# Shaping a nanobody against an SseB N-terminal domain

The starting design is a 115-residue nanobody that sets all three CDR loops against a Leucobacter protein containing an SseB N-terminal domain.

Target: MSDHDIMERLIGEAKAGRLELPELAAEFLGLSVALPSSTDPSEAGVTPVFVDIEGVPFMVVAASTEALRKTAALAGFAVTKRAGDIVSGIAPGLGLLVHTVHDTISFAPEILDDLRAGTSA

Starting nanobody: QVQLQESGGGLVQPGGSLRLSCAASGSISGFLNMGWYRQPPGKQREWVATIYIFGHADYADSVKGRFAISRDNAKNTVYLQMNDLKPEDTAVYYCNAEKNLRESWGQGTQVTVSS

The predicted pose of the binder on its target:
């Protein structure tokens, strides 16, 4: 089972009420994701894509390279990173928007703060 | 909880067009996924189209090129433009919206394409 398929299964479990959002976020940390970049990482480093959700900027990641199609108009490049490394490096006050081929979920800044503090669900 | 109400269904001849609307009781700007499903007579509900918060849209193969989904955040409404309708498009069409794991469903609108 790919990390993308794991992520889609986790989202499904959460929608069914069998997994709470903090628990889903903790499982997410162990996955590899694709981080879209509007610049070529080999030339100019990574320039992440952000979307605004109710006034809060959310950094966009895709659970697989296939899911990157959803952001193709916004970013032509991507790098693979561990989700845990992204969460460790993301600035306070930013959220994380994770999309799969079939689904999307957001982690608010408060959830990311809890994950960085080592609070487990 | 946002309430969703579909409208725009009806009886149409093959080759005709309909535009379905899904009006939400509140703001849709925070919804990550919005879409349409349909349930043909005697069959399981099937996915039709999804529009995502960043504007990308996906379609089932059976409707690609004929149907177009759009969202208007200012009007809190999602649309499904259905062109070149065929008898197999006959179904109850349901609107669906998702805000971070919380789903809302409309009650459905009947589309009948007479053969």
């Amino acid at each position: 089972m790919s990390d993308h398929d794991i992520m889609e299964r986790l989202i499904g479990e959460a929608k069914a009420g069998r997994l709470e959002l903090p628990e889903l976020a903790a499982e997410f940390l162990g996955l590899s994701v694709a981080l879209p970049s509007s610049t070529d990482p080999s030339e100019a480093g990574v320039t992440p894509v952000f979307v605004d959700i109710e006034g809060v900027p959310f950094m966009v990641v895709a659970a697989s390279t296939e899911a990157l199609r959803k952001t193709a108009a916004l970013a032509g490049f991507a790098v693979t990173k561990r989700a845990g490394d992204i969460v460790s490096g993301i600035a306070p006050g930013l959220g994380l928007l994770v999309h799969t081929v079939h689904d999307t979920i957001s982690f608010a800044p408060e959830i990311l703060d809890d994950l960085r503090a080592g609070t487990s669900a | 909880q946002v309430q969703l109400q579909e409208s725009g269904g009806g009886l149409v001849q093959p080759g005709g067009s309909l535009r379905l609307s899904c009006a939400a009781s509140g703001s849709i700007s925070g919804f990550l996924n919005m879409g349409w499903y349909r349930q043909p007579p005697g069959k399981q509900r099937e996915w039709v189209a999804t529009i995502y918060i960043f504007g990308h849209a996906d379609y089932a193969d059976s409707v690609k090129g004929r149907f177009a989904i759009s969202r208007d955040n200012a009007k809190n409404t999602v649309y499904l433009q259905m062109n070149d309708l065929k008898p197999e498009d006959t179904a109850v069409y349901y609107c669906n919206a998702e805000k971070n794991l919380r789903e809302s469903w409309g009650q459905g609108t009947q589309v009948t394409v007479s053969s």

Numbering runs sequentially along each chain, not by an antibody scheme. Nobody has measured binding here; every structure and outcome is a computed prediction.

In CDR1, the binder's L32 rests on target L97, T104 and I105. CDR2 lies against target I53, K70, L97 and H99, while CDR3 reaches target A14, K15, E54, I105 and S106. Each mutant is made from, and compared with, the incumbent: the best design so far.

## 1. E98R and K99F

Q: In CDR3, E98 forms a salt bridge with target K15 near the like-charged target D103, and K99 pairs with target E54. If the binder carried E98R and K99F, would predicted binding get stronger?

A: No, it would weaken instead. The model cannot place this mutant reliably, so we cannot tell which mutation is responsible.

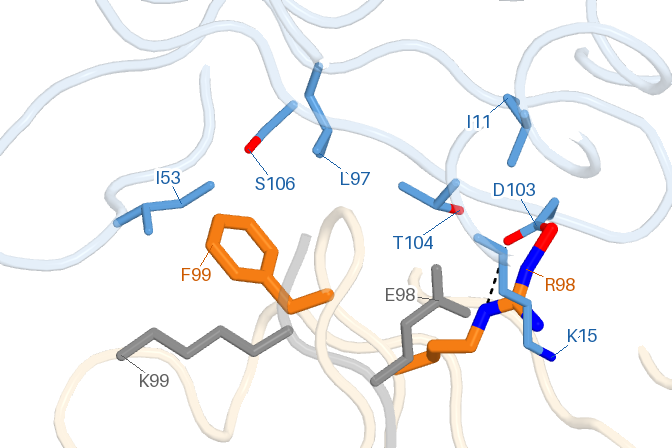
E98R and K99F near target K15, I53 and D103, with old side chains gray, new ones orange and target residues blue. In every panel, a dashed line is a polar contact in that particular model; the text goes by what most predictions agree on, which may be fewer bonds.

## 2. F54L and H56A

Q: In CDR2, F54 leans on target K70, L97 and H99, and H56 on target K70. Do F54L and H56A bring about stronger predicted binding?

A: Yes, and this becomes the incumbent. L54 meets target V51, L74 and H99, A56 still touches target K70, and the binder's Y52 gains a hydrogen bond to the target H102 backbone. Smaller side chains may let the loop settle into this partly hydrophobic patch.

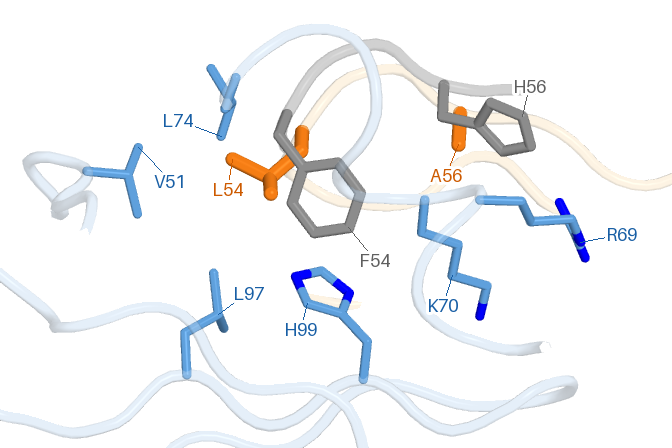
F54L and H56A beside target V51, K70, L74 and H99.

## 3. E98R

Q: E98 still sits between target K15 and D103. Does the E98R mutant retain less predicted affinity than the incumbent?

A: No, it holds more, and we keep it. R98 forms a salt bridge with target D103 and hydrogen-bonds to the target T104 backbone, apparently outweighing the like charge of target K15. The binder's D58 also pairs with target K70. This casts suspicion on K99F in mutant 1, although CDR2 differed there.

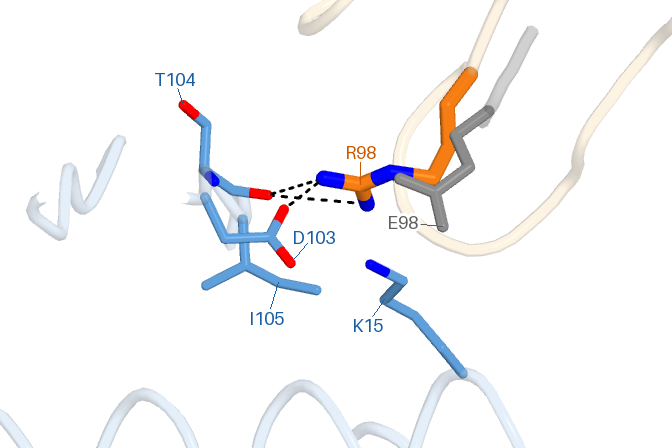
E98R among target K15, D103 and T104.

## 4. N33G and I53L

Q: N33 in CDR1 hydrogen-bonds to target D103, and the binder's I53 in CDR2 touches the target's own I53. Do N33G and I53L impair predicted binding?

A: Yes, binding is impaired. G33 makes no lasting contact, while L53 keeps the same partner. Glycine may loosen the loop, or leucine may fit less snugly.

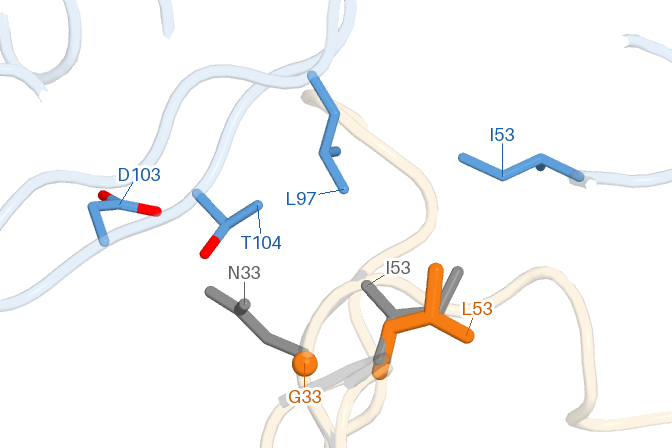
N33G and I53L near target I53, L97 and D103.

## 5. G30Y and I53M

Q: G30 in CDR1 just grazes target I53 and E54, and the binder's I53 also meets target I53. With G30Y and I53M, would predicted binding get stronger?

A: No, it would weaken sharply. No dependable binding arrangement emerges. Crowding is plausible, since a large ring and a longer chain arrive beside the same target residue.

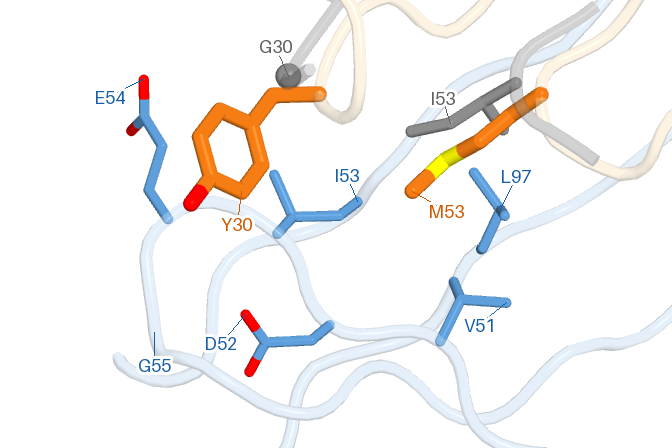
G30Y and I53M by target D52, I53 and E54.

## 6. L32S and N33Y

Q: L32 covers target L97, T104, I105 and S106, while N33 bonds to target D103. Do L32S and N33Y bring about stronger predicted binding?

A: No, binding weakens greatly, and the pose becomes uncertain. Serine probably cannot replace leucine on this hydrophobic strand surface, though the bulk of Y33 could also matter.

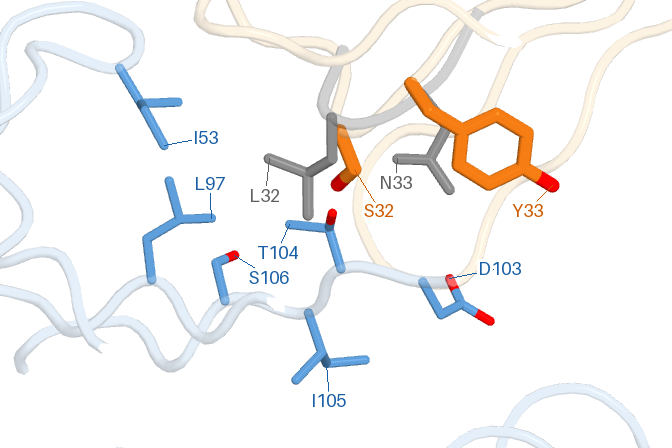
L32S and N33Y, overlaid on the earlier design's pose, with target L97, D103 and I105.

## 7. L32Y and Y52E

Q: L32 lies across the target's strands, and Y52 in CDR2 touches and hydrogen-bonds to target K70. Does the mutant with L32Y and Y52E retain less predicted affinity?

A: Yes, far less. Y32 bonds to target S106 but leaves target T104 and I105. E52 pairs with target K70 and bonds to target H99, while the binder's D58 loses its salt bridge. The new polar links seem poor compensation for the disturbed packing.

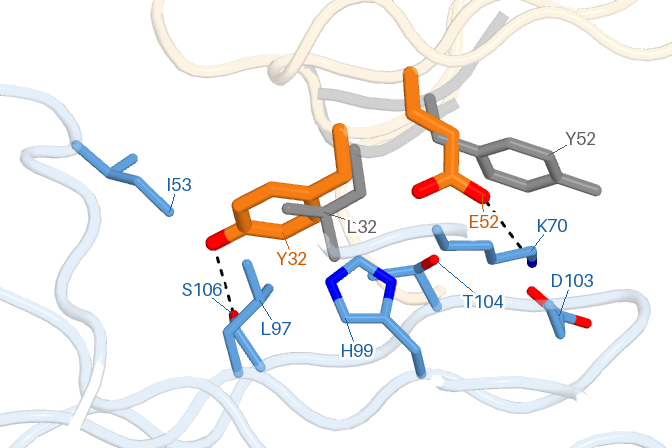
L32Y and Y52E with target K70, H99 and S106.

## 8. G30S, A57T and K99L

Q: G30 brushes target I53 and E54, A57 in CDR2 has no regular partner, and K99 pairs with target E54. Do G30S, A57T and K99L impair predicted binding?

A: Yes, severely. S30 still only brushes the target, and neither T57 nor L99 engages it. The salt bridge goes, as do the binder's N33 bond to target D103 and Y52 contacts with target K70. We cannot single out a cause.

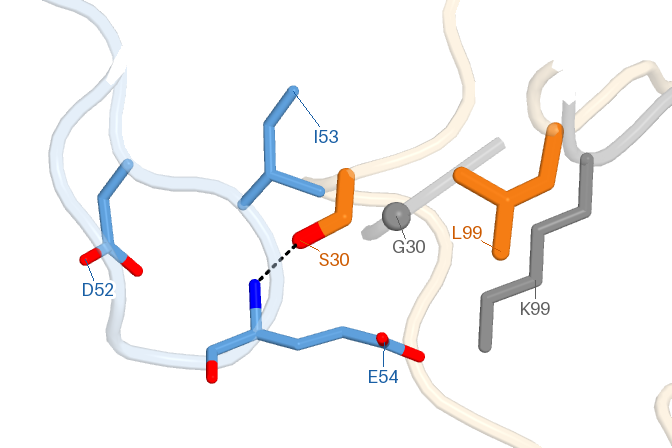
G30S and K99L near target D52, I53 and E54.

## 9. I53V and N100D

Q: The binder's I53 meets target I53. N100 in CDR3 lies along target I105 and S106, hydrogen-bonding to the latter's backbone and side chain. With I53V and N100D, would predicted binding get stronger?

A: No, it would be much weaker, with no trustworthy pose. Valine may leave a gap, or aspartate's charge may be costly against the strand.

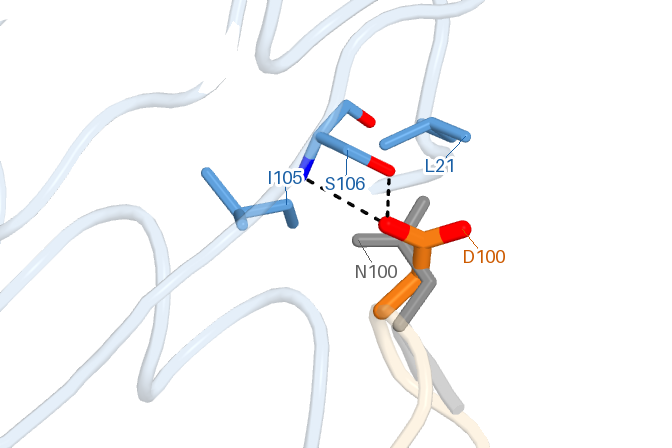
N100D beside target L21, I105 and S106.

## 10. N33A, A57T and K99L

Q: N33 bonds to target D103, A57 has no regular partner, and K99 pairs with target E54. Do N33A, A57T and K99L bring about stronger predicted binding?

A: Yes, and all three are carried forward. A33 and L99 have no lasting partners, and T57 only skims target K70. However, the binder's I53 and L54 both reach target L97, and its Y52 moves from target K70 to H99.

Better seating of CDR2 may explain the gain. Mutant 8 shared A57T and K99L, so their effect seems to depend on positions 30 and 33.

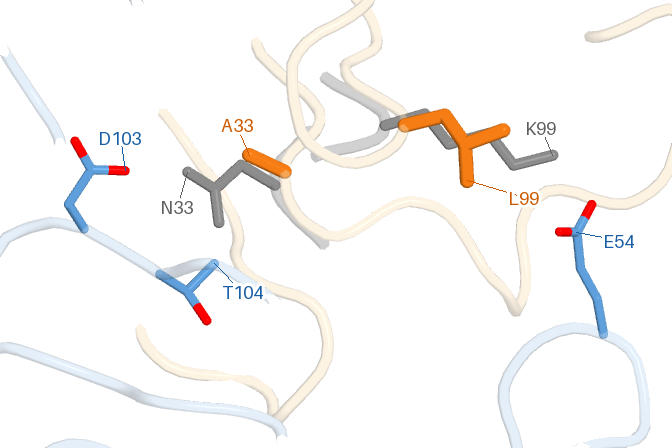
N33A and K99L near target E54, D103 and T104.

## 11. G30N, D58N and L99R

Q: G30 grazes target I53, and L99 is unengaged. D58 in CDR2 pairs with target K70 and hydrogen-bonds to target H102. Does the mutant with G30N, D58N and L99R retain less predicted affinity?

A: Yes, far less, and its placement is unresolved. Removing the negative charge facing target K70 is a reasonable suspect, but the other mutations could contribute.

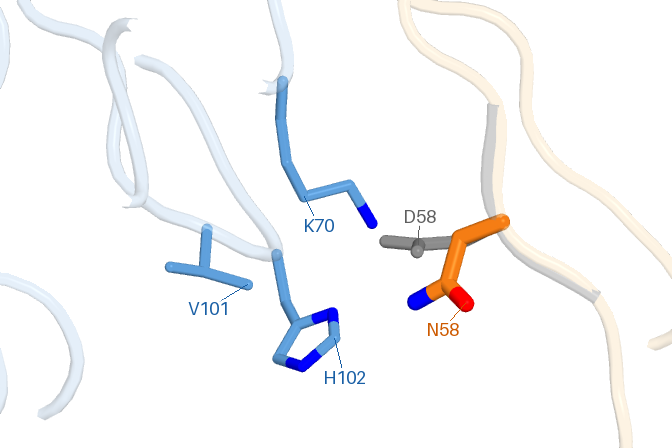
D58N, overlaid on the earlier design's pose, with target K70, V101 and H102.

## 12. L32S and L101W

Q: L32 covers the target's strands, and L101 in CDR3 nestles among target A14, K15, L21 and I105. Do L32S and L101W impair predicted binding?

A: Yes, badly; the model finds no convincing fit. Tryptophan may overfill the space between helices and strand, but L32S, shared with mutant 6, might suffice to explain the loss.

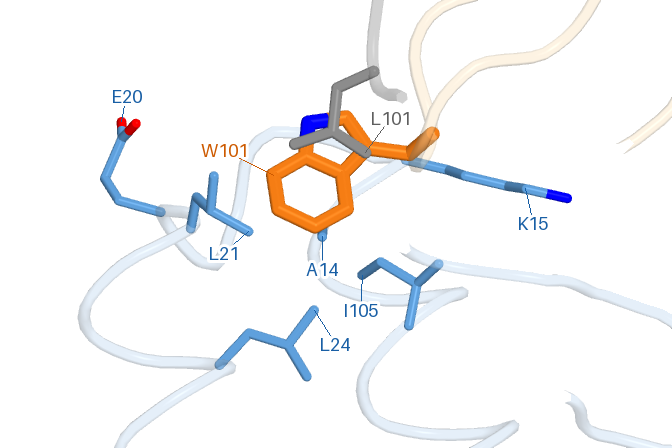
L101W among target A14, K15, L21 and I105.

## 13. L99K and N100Y

Q: L99 has no steady partner, while N100 hydrogen-bonds to target S106. If the binder carried L99K and N100Y, would predicted binding get stronger?

A: No, it would fall steeply. K99 regains target E54, but Y100 touches target S106 without hydrogen bonds, and the binder's D58 loses its salt bridge to target K70. Since earlier incumbents carried K99, the bulky tyrosine is the likelier cause.

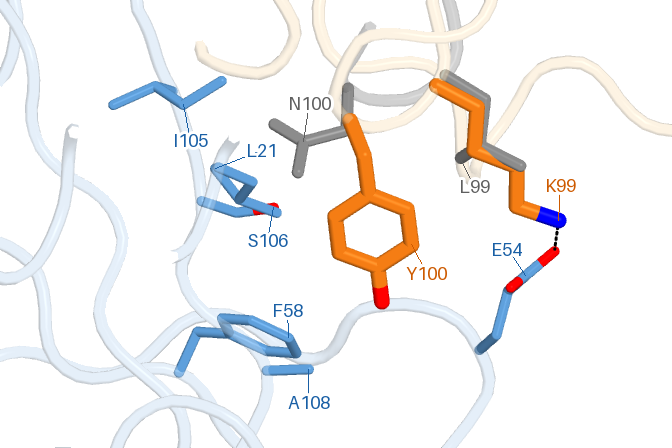
L99K and N100Y with target L21, E54 and S106.

## 14. G30S and N100S

Q: G30 grazes target I53, and N100 lies along target I105 and S106, bonding to the latter. Do G30S and N100S bring about stronger predicted binding?

A: Yes, giving us a new incumbent. S30 presses against target I53 and E54 and hydrogen-bonds to the E54 backbone, and the binder's L99 now touches that glutamate too. S100 keeps only light contacts, and the binder's L32 leaves target L97.

The new bond may drive the gain. S30 did not form it in mutant 8, so context matters.

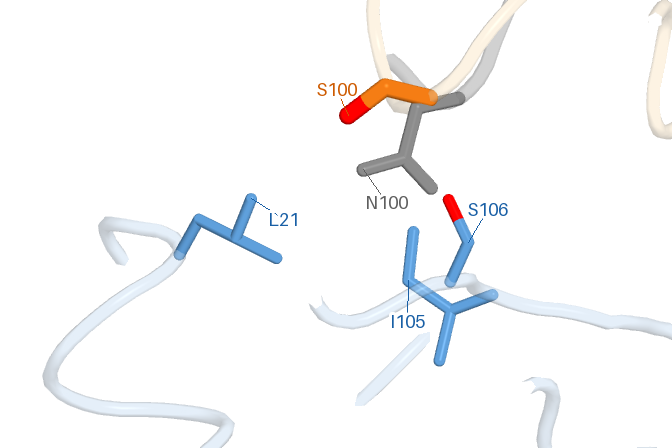
N100S beside target L21, I105 and S106.

## 15. Y52S and R98E

Q: Y52 now rests on target H99, H102 and D103, bonding to the H102 backbone. R98 pairs with target D103. Does the mutant with Y52S and R98E retain less predicted affinity?

A: Yes, far less. S52 reaches only target H99, E98 pairs with target K15 but sits near the like-charged D103, and the binder's S30 loses its bond. The charge reversal undoes mutant 3, and losing the ring probably adds to the damage.

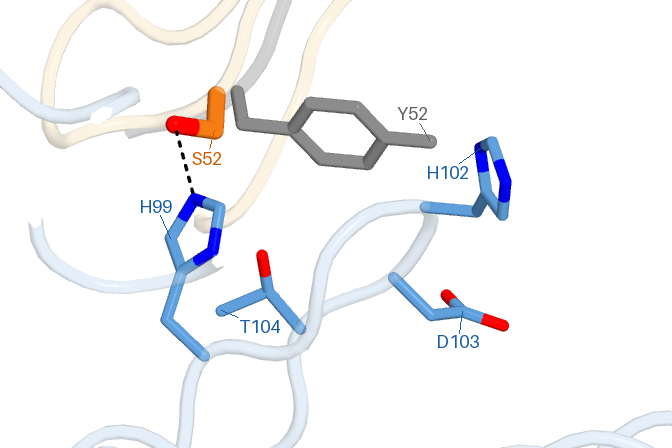
Y52S by target H99, H102 and D103.

## 16. S30G and Y52W

Q: S30 bonds to the backbone of target E54, and Y52 to that of target H102. Do S30G and Y52W impair predicted binding?

A: Yes, heavily. G30 loses its bond. W52 spreads over target K70, H102, D103 and T104 but leaves H99, and the binder's D58 parts from target H102 while gaining target R69. The larger ring may displace its neighbours, compounding the loss at position 30.

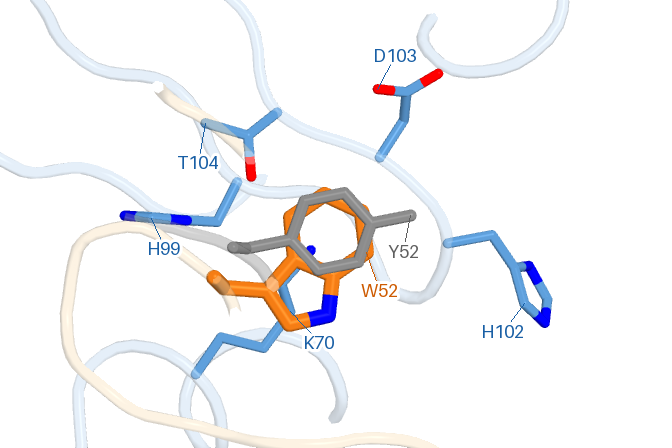
Y52W among target K70, H99, H102 and T104.

## 17. Y52F

Q: Y52 offers both a ring and a hydrogen bond to the target's H99–D103 stretch. If the binder carried Y52F, would predicted binding get stronger?

A: No, it would stay about the same, so the incumbent stands. F52 loses the bond but keeps the packing and adds target T104. The ring appears to matter more than the hydroxyl.

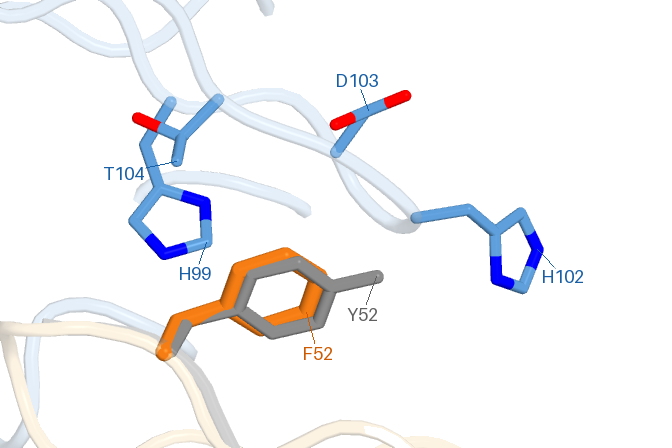
Y52F with target H99, H102, D103 and T104.

## 18. S30V

Q: S30 touches target I53 and E54 and bonds to the E54 backbone. Does S30V bring about stronger predicted binding?

A: No, binding weakens. V30 keeps only contact with target E54, which the binder's L99 no longer reaches. Valine cannot make a side-chain hydrogen bond, so this lone mutation supports a role for serine's hydroxyl.

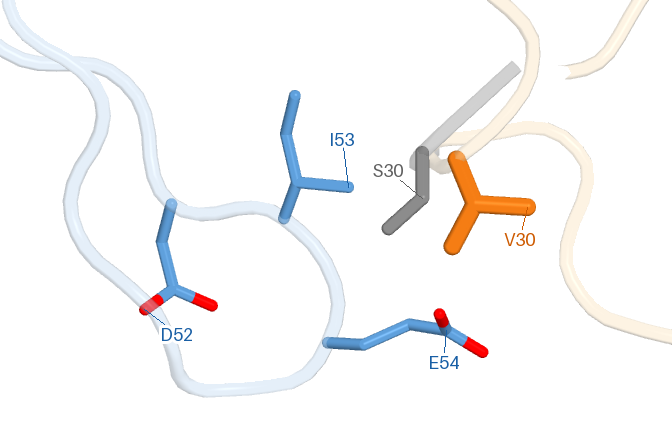
S30V beside target D52, I53 and E54.

## 19. Y52F and S100N

Q: Y52 rests on target H99, H102 and D103, while S100 skims target L21, I105 and S106. Does the mutant with Y52F and S100N retain less predicted affinity?

A: No, it retains about the same, and the incumbent stays. F52 sits as in mutant 17, N100 restores the bonds to target S106, and the binder's L32 regains target L97. Those contacts apparently add little, which points to G30S as the useful mutation in mutant 14.

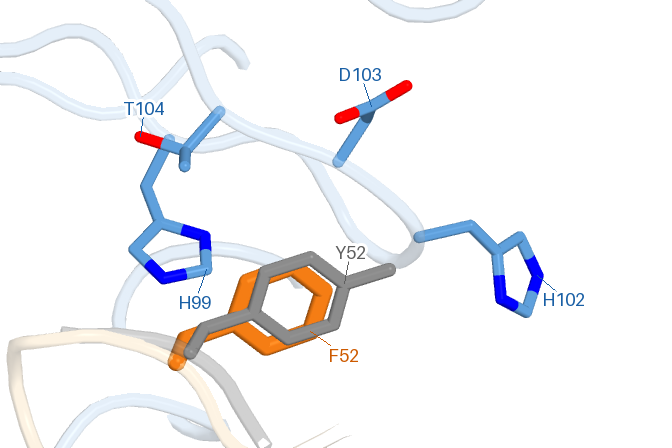
Y52F against target H99, H102, D103 and T104.

## What this target wants

The best design is mutant 14, carrying G30S, N33A, F54L, H56A, A57T, E98R, K99L and N100S. Its predicted binding is far better than the starting design's, and its interface is modelled with confidence.

Final nanobody: QVQLQESGGGLVQPGGSLRLSCAASGSISSFLAMGWYRQPPGKQREWVATIYILGATDYADSVKGRFAISRDNAKNTVYLQMNDLKPEDTAVYYCNARLSLRESWGQGTQVTVSS

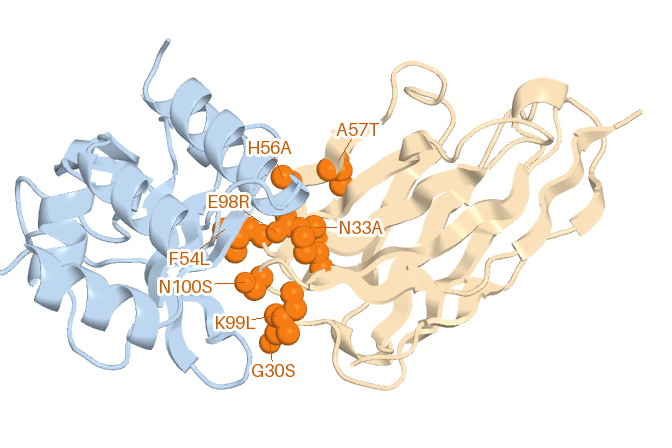
The final complex, with the target pale blue, the binder pale orange and side chains that differ from the start as orange spheres.

The predictions favor medium-sized aliphatic side chains on the target's hydrophobic surface: binder L32 on target T104–S106, binder I53 on target I53 and L97, binder L54 among target V51, V60 and L97, and binder L101 between the target's helices and I105. Binder position 52 suits tyrosine or phenylalanine against target H99 and H102.

Among polar residues, single mutations support arginine at binder position 98, facing target D103, and serine at 30, bonding to the target E54 backbone. Binder D58 opposite target K70 also looks worth keeping. Position 100 accepts serine or asparagine, and the original polar links from positions 33 and 99 can be given up.

The predictions argue against valine at 30 and glutamate at 98. More tentatively, since these came in combinations, they disfavor serine or tyrosine at 32, loss of the ring at 52, aspartate at 100, and large rings at 30, 52, 100 or 101 that outgrow the residues above. Judge a mutation by the fit of the whole interface, because an added salt bridge does not ensure stronger predicted binding.